A histidine on a helix, with two glutamines and a glutamate close by, marks the site considered here on a ribonuclease P protein component from Pseudomonadota. Neighbouring loops offer prolines, a phenylalanine and exposed backbone. The binder is a nanobody. All structures and binding outcomes here are computed predictions, and none comes from an assay.

Target sequence: MPFQSAQRLRHKSEFDRVYREARRCGDAYFAIASCNTGRAFPRLGLSIAGRIVGNAVRRNRIKRLIRESFRQHQHELPPVDIVVNARSGARTADNAAIVRSLEKHWRTVIKQCASS

Starting nanobody: EVQLVESGGGVVQPGGSLRLSCAASGFTDDDPYMYWYRQAAGIERELIASIWYNGGAGYVDSVKGRFTISRDNSENTMYLQMNSLRAEDTGLYYCAKPGPGSRGFPINPSNMAYWGQGTLVTVSS

Modelled complex:
């Protein structure tokens, strides 16, 4: 299903703000940065380098998995901007490992916001 | 079952203020989000504000800085404080919640399962 444009970070300045102000978490597969925005809904930015995850085909697969996981969990996510960077562990991970990692990170984002 | 009842609408001059309430009942667990939408004549409902269960608030650009959303979990009530009202703020104001298992993006109002009846706000000189 289409990932709506209002739900994504597109411009460098948006990514830069998240990186500057972020709470962070991560594992061997992903680094996650998130920050408060004052917007009415969560948004997702992807920073997935083909060199890190293999090639364009693998990059597009990993992007699709991240977007689908975000779409399925967005109703419980706080209204923050979230940037997902892929790390080298994602290159060789199967779909199940990628999805489990993402679900763990969504819980961490929720916990980081709930504890404030 | 969830019920949502808005109140607090009325007639106000430009620059004035109103405070809307949305009384919610039937919650068995707190859904993470509640929303305010508004509908001007001849226009589809538009999302204007959201609040996450811990009080995290968000707004669309047209109301940011003028409207404040809040919630009182002890009363199961959400509020919208509207200041510096303008003629273009005239419309029906609805509170809304997603349904169980909803995955839809709130900018599309068809993704909400529960609506109040609406409360009319008229800003006129």
């Amino acid at each position: 299903m289409p990932f709506q444009s209002a739900q994504r970070l597109r411009h460098k300045s948006e990514f830069d703000r998240v990186y500057r102000e972020a709470r962070r978490c991560g594992d061997a597969y992903f680094a996650i940065a998130s920050c408060n925005t004052g917007r009415a809904f969560p948004r997702l930015g992807l920073s997935i380098a083909g060199r890190i995850v293999g090639n364009a085909v693998r990059r597009n697969r990993i992007k699709r998995l991240i977007r689908e996981s975000f779409r399925q969990h967005q109703h419980e996510l706080p209204p923050v901007d979230i940037v997902v960077n892929a790390r080298s562990g994602a290159r060789t991970a199967d779909n199940a490992a990628i999805v489990r990692s993402l679900e763990k990170h969504w819980r961490t984002v929720i916990k980081q916001c709930a504890s404030s | 079952e969830v019920q949502l009842v808005e109140s607090g609408g009325g007639v106000v001059q430009p620059g004035g203020s109103l405070r809307l309430s949305c009384a919610a009942s039937g919650f068995t667990d707190d859904d993470p989000y509640m929303y305010w939408y508004r509908q001007a004549a001849g226009i589809e409902r538009e999302l204007i504000a959201s609040i996450w269960y811990n009080g995290g608030a968000g707004y669309v650009d047209s109301v940011k800085g003028r409207f404040t959303i809040s919630r009182d979990n002890s009363e199961n009530t959400m509020y919208l404080q509207m200041n510096s009202l303008r003629a273009e703020d005239t419309g029906l104001y609805y509170c809304a919640k997603p349904g169980p298992g909803s995955r839809g993006f709130p900018i599309n109002p068809s993704n909400m399962a529960y609506w109040g009846q609406g409360t009319l706000v008229t800003v006129s000189s």

Numbering is sequential along each chain, not an antibody scheme. Each round mutates the nanobody's parent sequence, the best design so far.

## Round 1: Pro32→Asp

Pro32 in CDR1 rests against target Glu76. With aspartate there, predicted binding is reduced, and no reliable pose emerges. Repulsion between the carboxylates is a plausible cause, as is losing proline's rigidity.

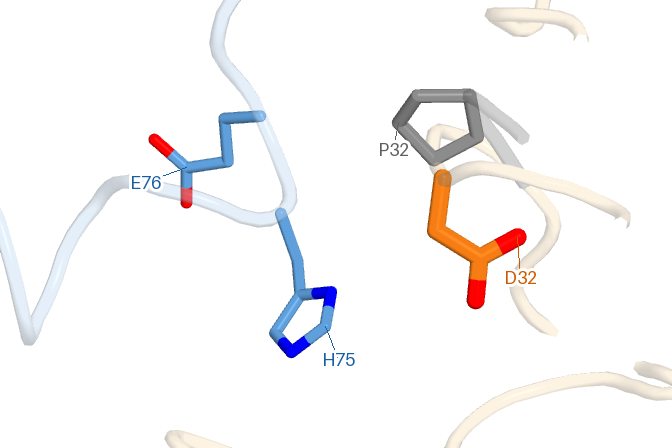
Pro32→Asp, with the old side chain gray, the new one orange, and target His75 and Glu76 blue. The close-ups each come from a single predicted structure, whose polar contacts are dashed; the text goes by what most predictions agree on, which may be fewer bonds.

## Round 2: Tyr33→Met

Tyr33 in CDR1 lies against target His75 and Pro79 and hydrogen-bonds to the backbone of target Leu77. Methionine is expected to hurt, and its placement is uncertain. It has neither ring nor hydroxyl, so it probably cannot do both jobs.

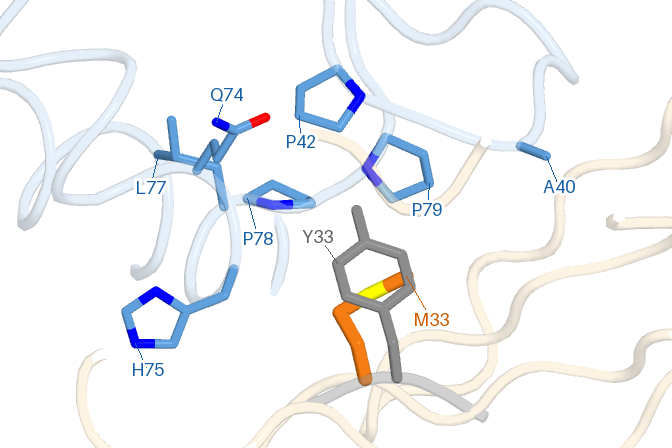
Tyr33→Met beside target His75, Leu77 and Pro79.

## Round 3: Tyr33→Arg, Tyr35→Arg

Arginines replace Tyr33, with its packing and hydrogen bond, and nearby Tyr35, which grazes target Ala40. The variant is inferior by the score and lacks a dependable pose. Two flexible cations may suit this partly nonpolar surface poorly.

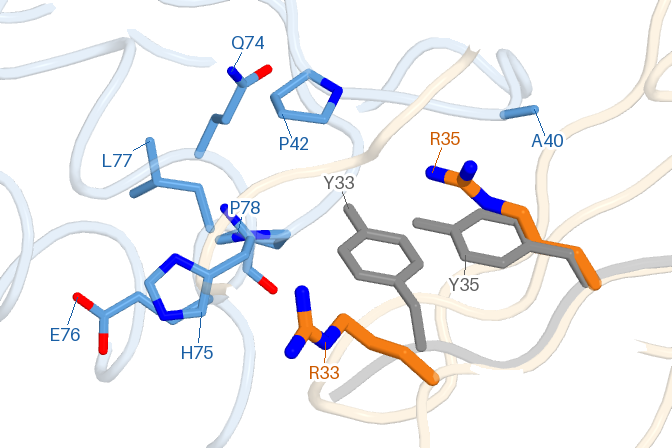
Tyr33→Arg and Tyr35→Arg, overlaid on the parent pose near target Ala40, His75 and Leu77.

## Round 4: Gly56→Val, Tyr59→Glu, Arg103→Glu

In CDR2, Gly56 brushes target Pro79, and Tyr59 shares a backbone hydrogen bond with target Gly38. In CDR3, Arg103 contacts target Gln72 and His75, while its backbone bonds to target Gln74. The combination is predicted to bind worse. Its geometry is unresolved, so contacts cannot identify the cause.

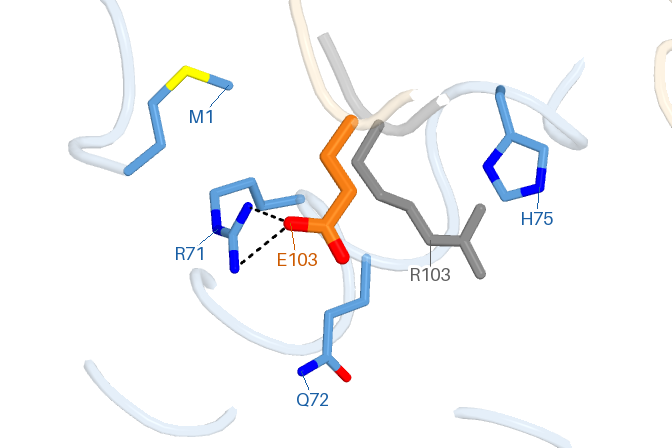
Arg103→Glu beside target Arg71, Gln72 and His75.

## Round 5: Tyr33→Trp

A larger aromatic replaces the tyrosine that meets target His75, Leu77 and Pro79. This mutation is predicted to be harmful, with no trustworthy pose. Aromaticity alone seems insufficient; tyrosine's size and hydroxyl may both matter.

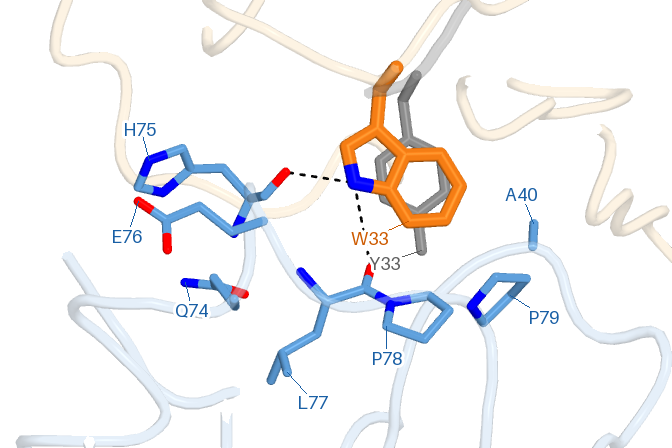
Tyr33→Trp among target His75, Leu77 and Pro79.

## Round 6: Arg103→Gln

Glutamine removes the charge lying against target Gln72 and His75. Predicted binding is essentially unchanged, and the parent sequence stays. Gln103 loses target His75 but keeps the contact with Gln72 and the bond to Gln74, while binder Trp52 gains a hydrogen bond to the target's Glu76 backbone. The positive charge appears dispensable.

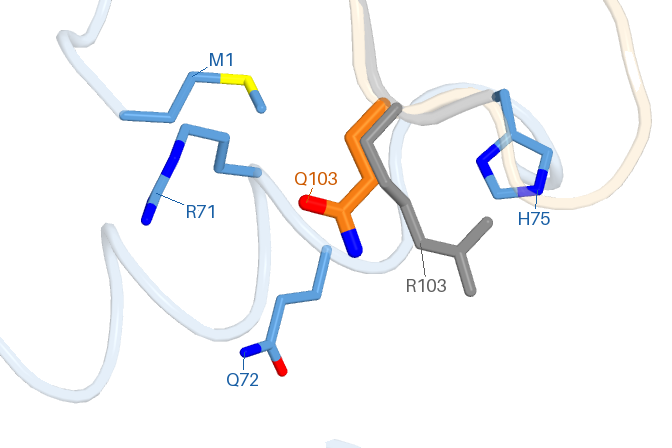
Arg103→Gln near target Gln72 and His75.

## Round 7: Tyr59→Lys, Ser102→Gly

Tyr59 pairs backbones with target Gly38, and Ser102 in CDR3 skims target His75. Together these mutations are expected to hurt, and the complex is poorly defined. Lysine could keep a backbone bond, so the contacts offer no clear explanation.

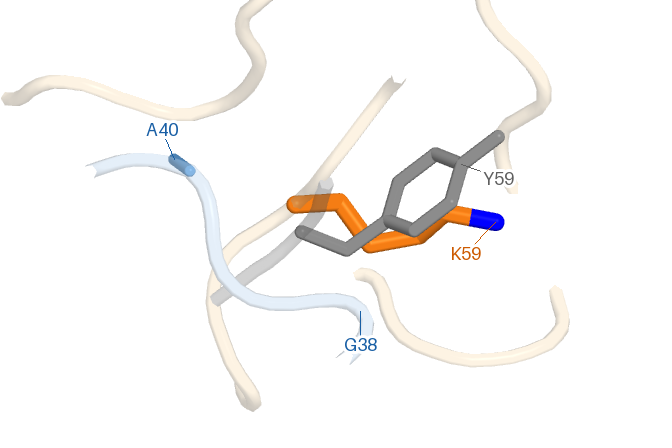
Tyr59→Lys beside target Gly38 and Ala40.

## Round 8: Tyr33→His, Ser50→Asp, Gly58→Glu

Tyr33, bonded to target Leu77, changes along with two CDR2 residues. Ser50 touches target Ala40 and hydrogen-bonds to its backbone, and Gly58 grazes the same loop. Predicted binding is reduced, without a credible pose. Aspartate cannot donate a hydrogen bond as serine can, though any of the three could be responsible.

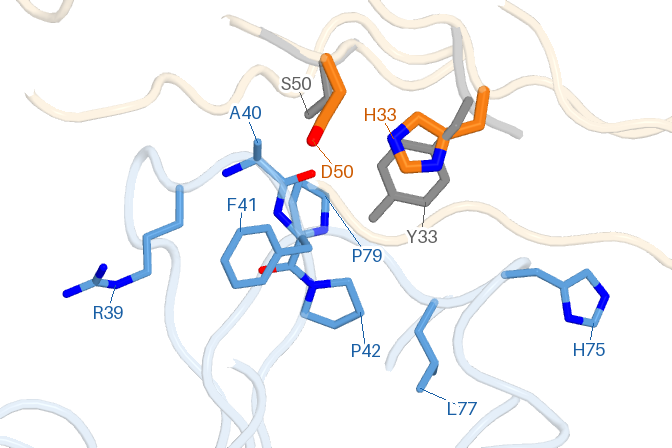
Tyr33→His and Ser50→Asp, overlaid on the parent pose near target Ala40, His75 and Leu77.

## Round 9: Ile107→Leu

Ile107 in CDR3 has no consistent target contact. The leucine variant is superior by the score and becomes the parent sequence. Leu107 meets target Phe41, and binder Trp52 gains the bond to the target's Glu76 backbone. In this version of the loop, moving the side-chain branch outward may help it reach the ring.

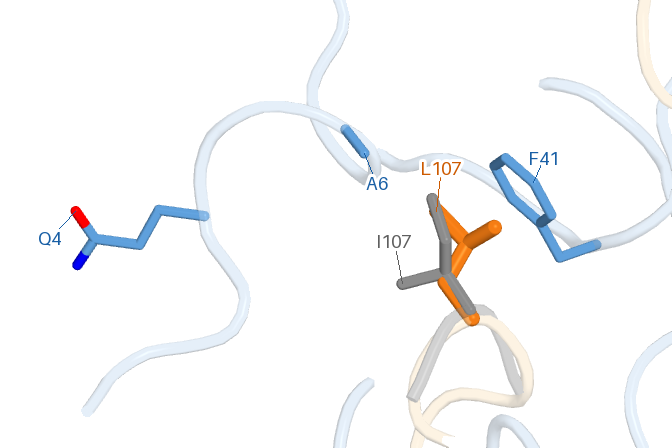
Ile107→Leu with target Gln4, Ala6 and Phe41.

## Round 10: Phe105→Tyr

Phe105 in CDR3 nestles among target Phe3, Ala6, Gln7 and Phe41. Adding a hydroxyl is predicted to be harmful and leaves the pose uncertain. This largely nonpolar patch may lack room or a partner for it.

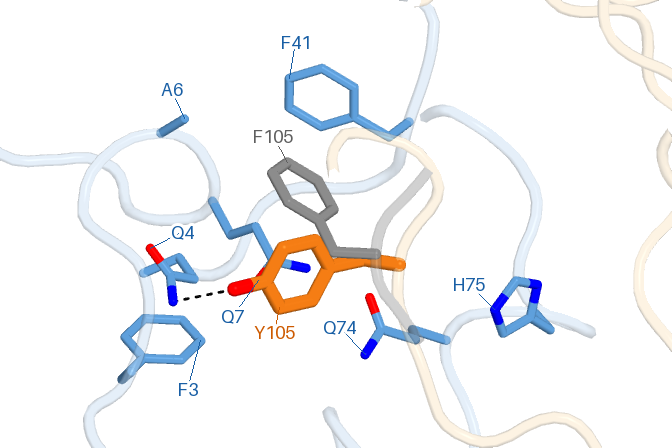
Phe105→Tyr among target Phe3, Ala6, Gln7 and Phe41.

## Round 11: Gly58→Ser, Ser102→Asn, Phe105→Trp

Gly58 skims target Gly38 to Ala40, the Ser102 backbone now bonds to target His75, and Phe105 occupies the patch by target Phe41. The variant is predicted to bind far worse and cannot be placed reliably. Crowding by tryptophan would fit round 10, but its effect is not isolated.

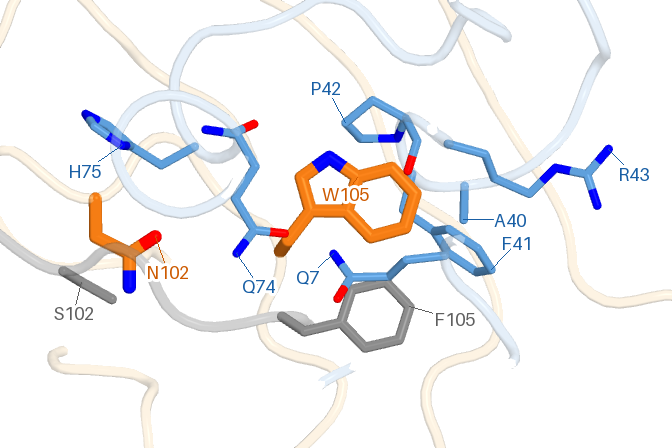
Phe105→Trp and Ser102→Asn, overlaid on the parent pose near target Gln7, Phe41 and His75.

## Round 12: Tyr33→Leu

Tyr33 now presses on target His75, Leu77 and Pro79, keeping its hydrogen bond. With leucine, predicted binding is greatly reduced, and no clear pose remains. Hydrophobicity apparently cannot replace a flat ring tipped with a hydroxyl.

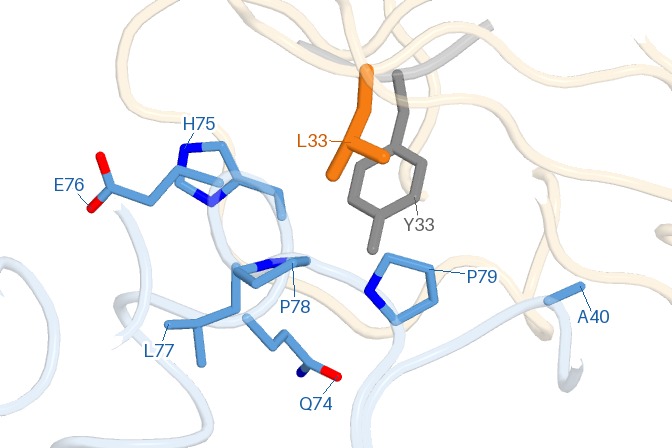
Tyr33→Leu beside target His75, Leu77 and Pro79.

## Round 13: Tyr33→Asn, Arg103→Leu

Tyr33 bonds to target Leu77, while Arg103 leans on target Gln72 and bonds through its backbone to target Gln74. This pair is far inferior by the score, with unresolved contacts. Asparagine is probably too short to stand in for tyrosine, although leucine may contribute.

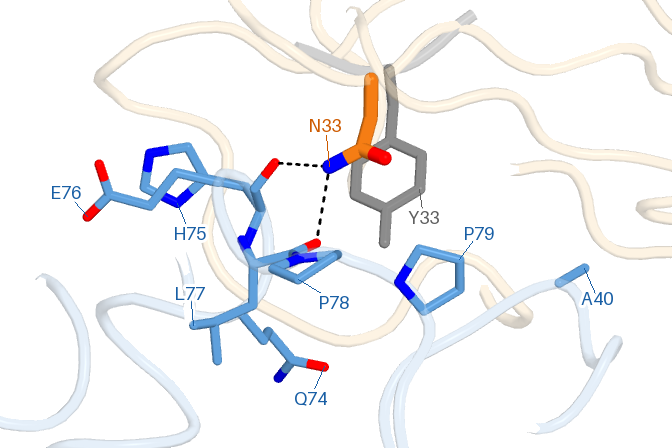
Tyr33→Asn near target His75, Leu77 and Pro79.

## Round 14: Trp52→Asn, Asn54→Ala, Arg103→Asn

Trp52 in CDR2 bonds to target Glu76 and spans target Leu77, Pro78, Pro79, Ile110, Cys113 and Ala114. Asn54 bonds to the target's Cys113 backbone, and Arg103 meets target Gln72 and Gln74. These mutations are expected to hurt greatly, and no convincing complex forms. Losing tryptophan's broad nonpolar face is the likeliest cause, though untested alone.

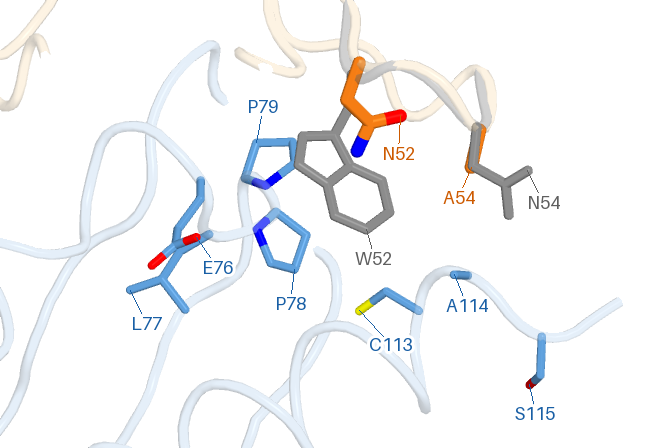
Trp52→Asn and Asn54→Ala, overlaid on the parent pose near target Pro78, Pro79 and Cys113.

## Round 15: Pro32→Thr, Ser50→Tyr, Phe105→Tyr

Pro32 touches target His75 and Glu76, Ser50 bonds to target Ala40, and Phe105 lies in the patch by target Phe41. Predicted binding is sharply reduced, and the pose is doubtful. Phe105→Tyr is already unfavorable alone, and a bulky ring at position 50 may add crowding.

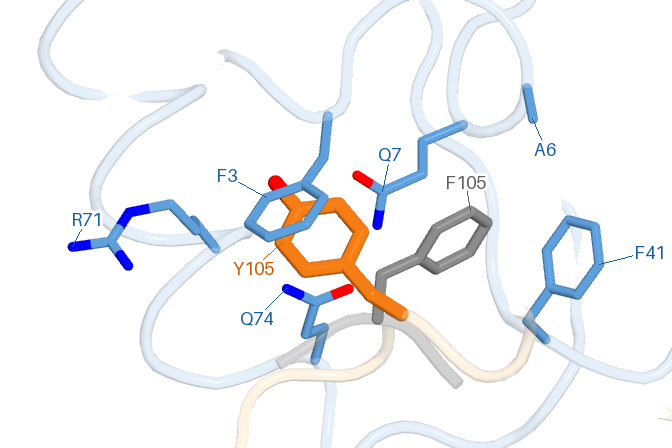
Phe105→Tyr, overlaid on the parent pose near target Phe3, Gln7 and Phe41.

## Round 16: Pro98→Arg, Arg103→Lys

Pro98 in CDR3 makes no lasting target contact, while Arg103 meets target Gln72 and Gln74. The pair is predicted to be helpful, and both enter the parent sequence. Arg98 lies against target His75 and hydrogen-bonds to its backbone. Lys103 keeps the old contacts, touches target His75 and adds a hydrogen bond to target Gln72. Long hydrogen-bond donors seem to suit this polar helix, though neither earns separate credit.

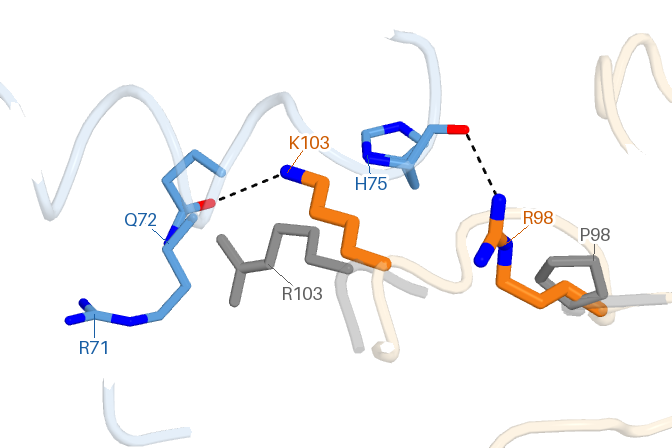
Arg103→Lys and Pro98→Arg beside target Gln72 and His75.

## Round 17: Gly56→Leu, Ser102→Gln, Phe105→Pro

Gly56 and Ser102 only brush target Pro79 and His75, respectively, and Phe105 now contacts target Gln4, Gln7 and Phe41. Predicted binding is greatly improved, and all three mutations carry forward.

Leu56 settles against target Pro79, Gln102 still grazes target His75, and Pro105 keeps only target Gln7. Binder Leu47, in the framework, and Pro106 gain contacts with target Ala40 and Phe41, respectively. Binder Asn54 and Arg98 lose their bonds to the backbones of target Ala114 and His75. Added nonpolar packing and a stiffer CDR3 may outweigh those losses, but the contributions cannot be separated.

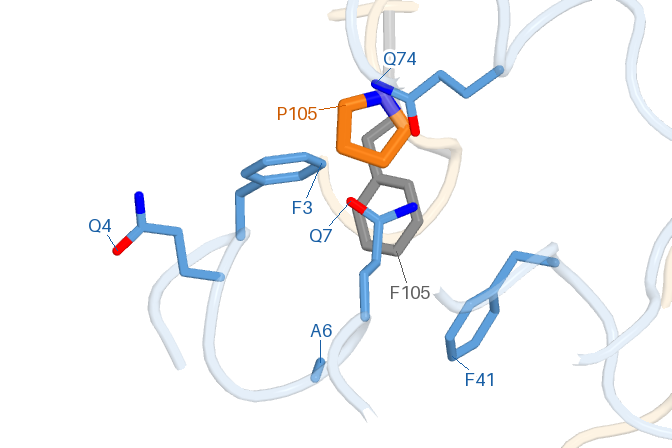
Phe105→Pro with target Gln4, Gln7 and Phe41.

## Round 18: Ala57→Gly, Leu107→Ile

Ala57 in CDR2 lightly touches target Gly38, and Leu107 rests on target Phe41. The pair is predicted to be harmless but brings no gain, so the parent sequence stays. Ile107 reaches target Phe3 and Phe41, while binder Trp52 loses its bond to target Glu76 and its contact with target Leu77. These shifts may cancel, and leucine's earlier advantage seems to depend on context.

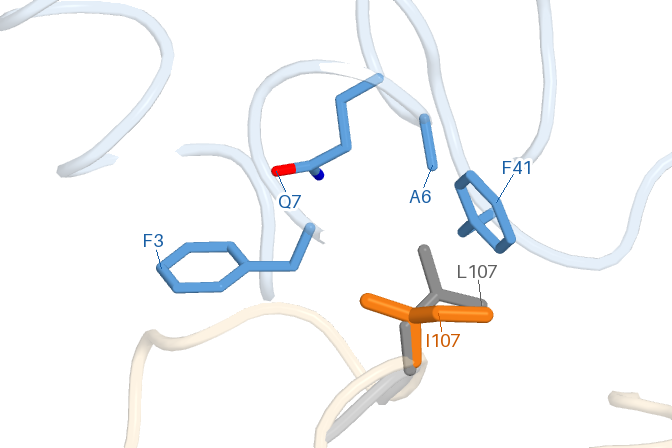
Leu107→Ile beside target Phe3 and Phe41.

## What this target wants

The best design comes from round 17 and is predicted to bind far better than the start, with a confidently modelled interface. It carries Gly56→Leu, Pro98→Arg, Ser102→Gln, Arg103→Lys, Phe105→Pro and Ile107→Leu.

Final sequence: EVQLVESGGGVVQPGGSLRLSCAASGFTDDDPYMYWYRQAAGIERELIASIWYNGLAGYVDSVKGRFTISRDNSENTMYLQMNSLRAEDTGLYYCAKRGPGQKGPPLNPSNMAYWGQGTLVTVSS

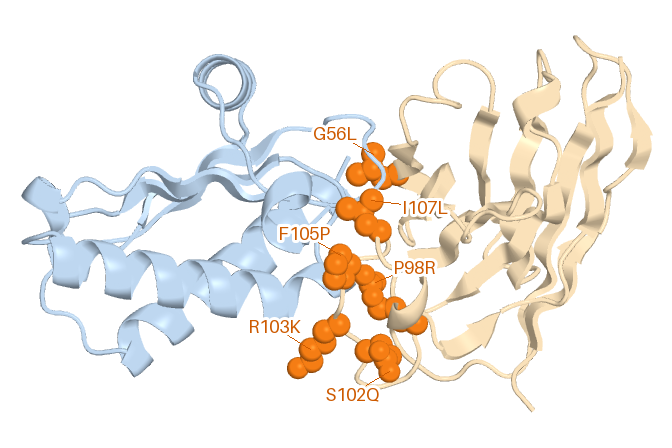
The final complex, with the target pale blue, the binder pale orange and side chains that differ from the start as orange spheres.

The predictions favor two aromatic anchors around target Leu77 to Pro79. Binder Tyr33 combines packing with a hydrogen bond to the target's backbone, and no replacement tried matches it. Binder Trp52 covers the adjoining nonpolar surface, with Leu56 also against target Pro79. Small polar side chains at binder positions 50 and 54 bond to exposed target backbone, as does the backbone of Tyr59.

In CDR3, the predictions favor long donors at 98 and 103 facing target Gln72 and His75, although 103 need not be charged. Compact nonpolar residues at 105 to 107 suit the patch around target Gln7 and Phe41. The predictions disfavor replacing Tyr33, putting aspartate at 32 or enlarging the ring at 105. On weaker evidence from combined mutations, they also disfavor shrinking Trp52 or adding acidic residues at 50, 58, 59 or 103.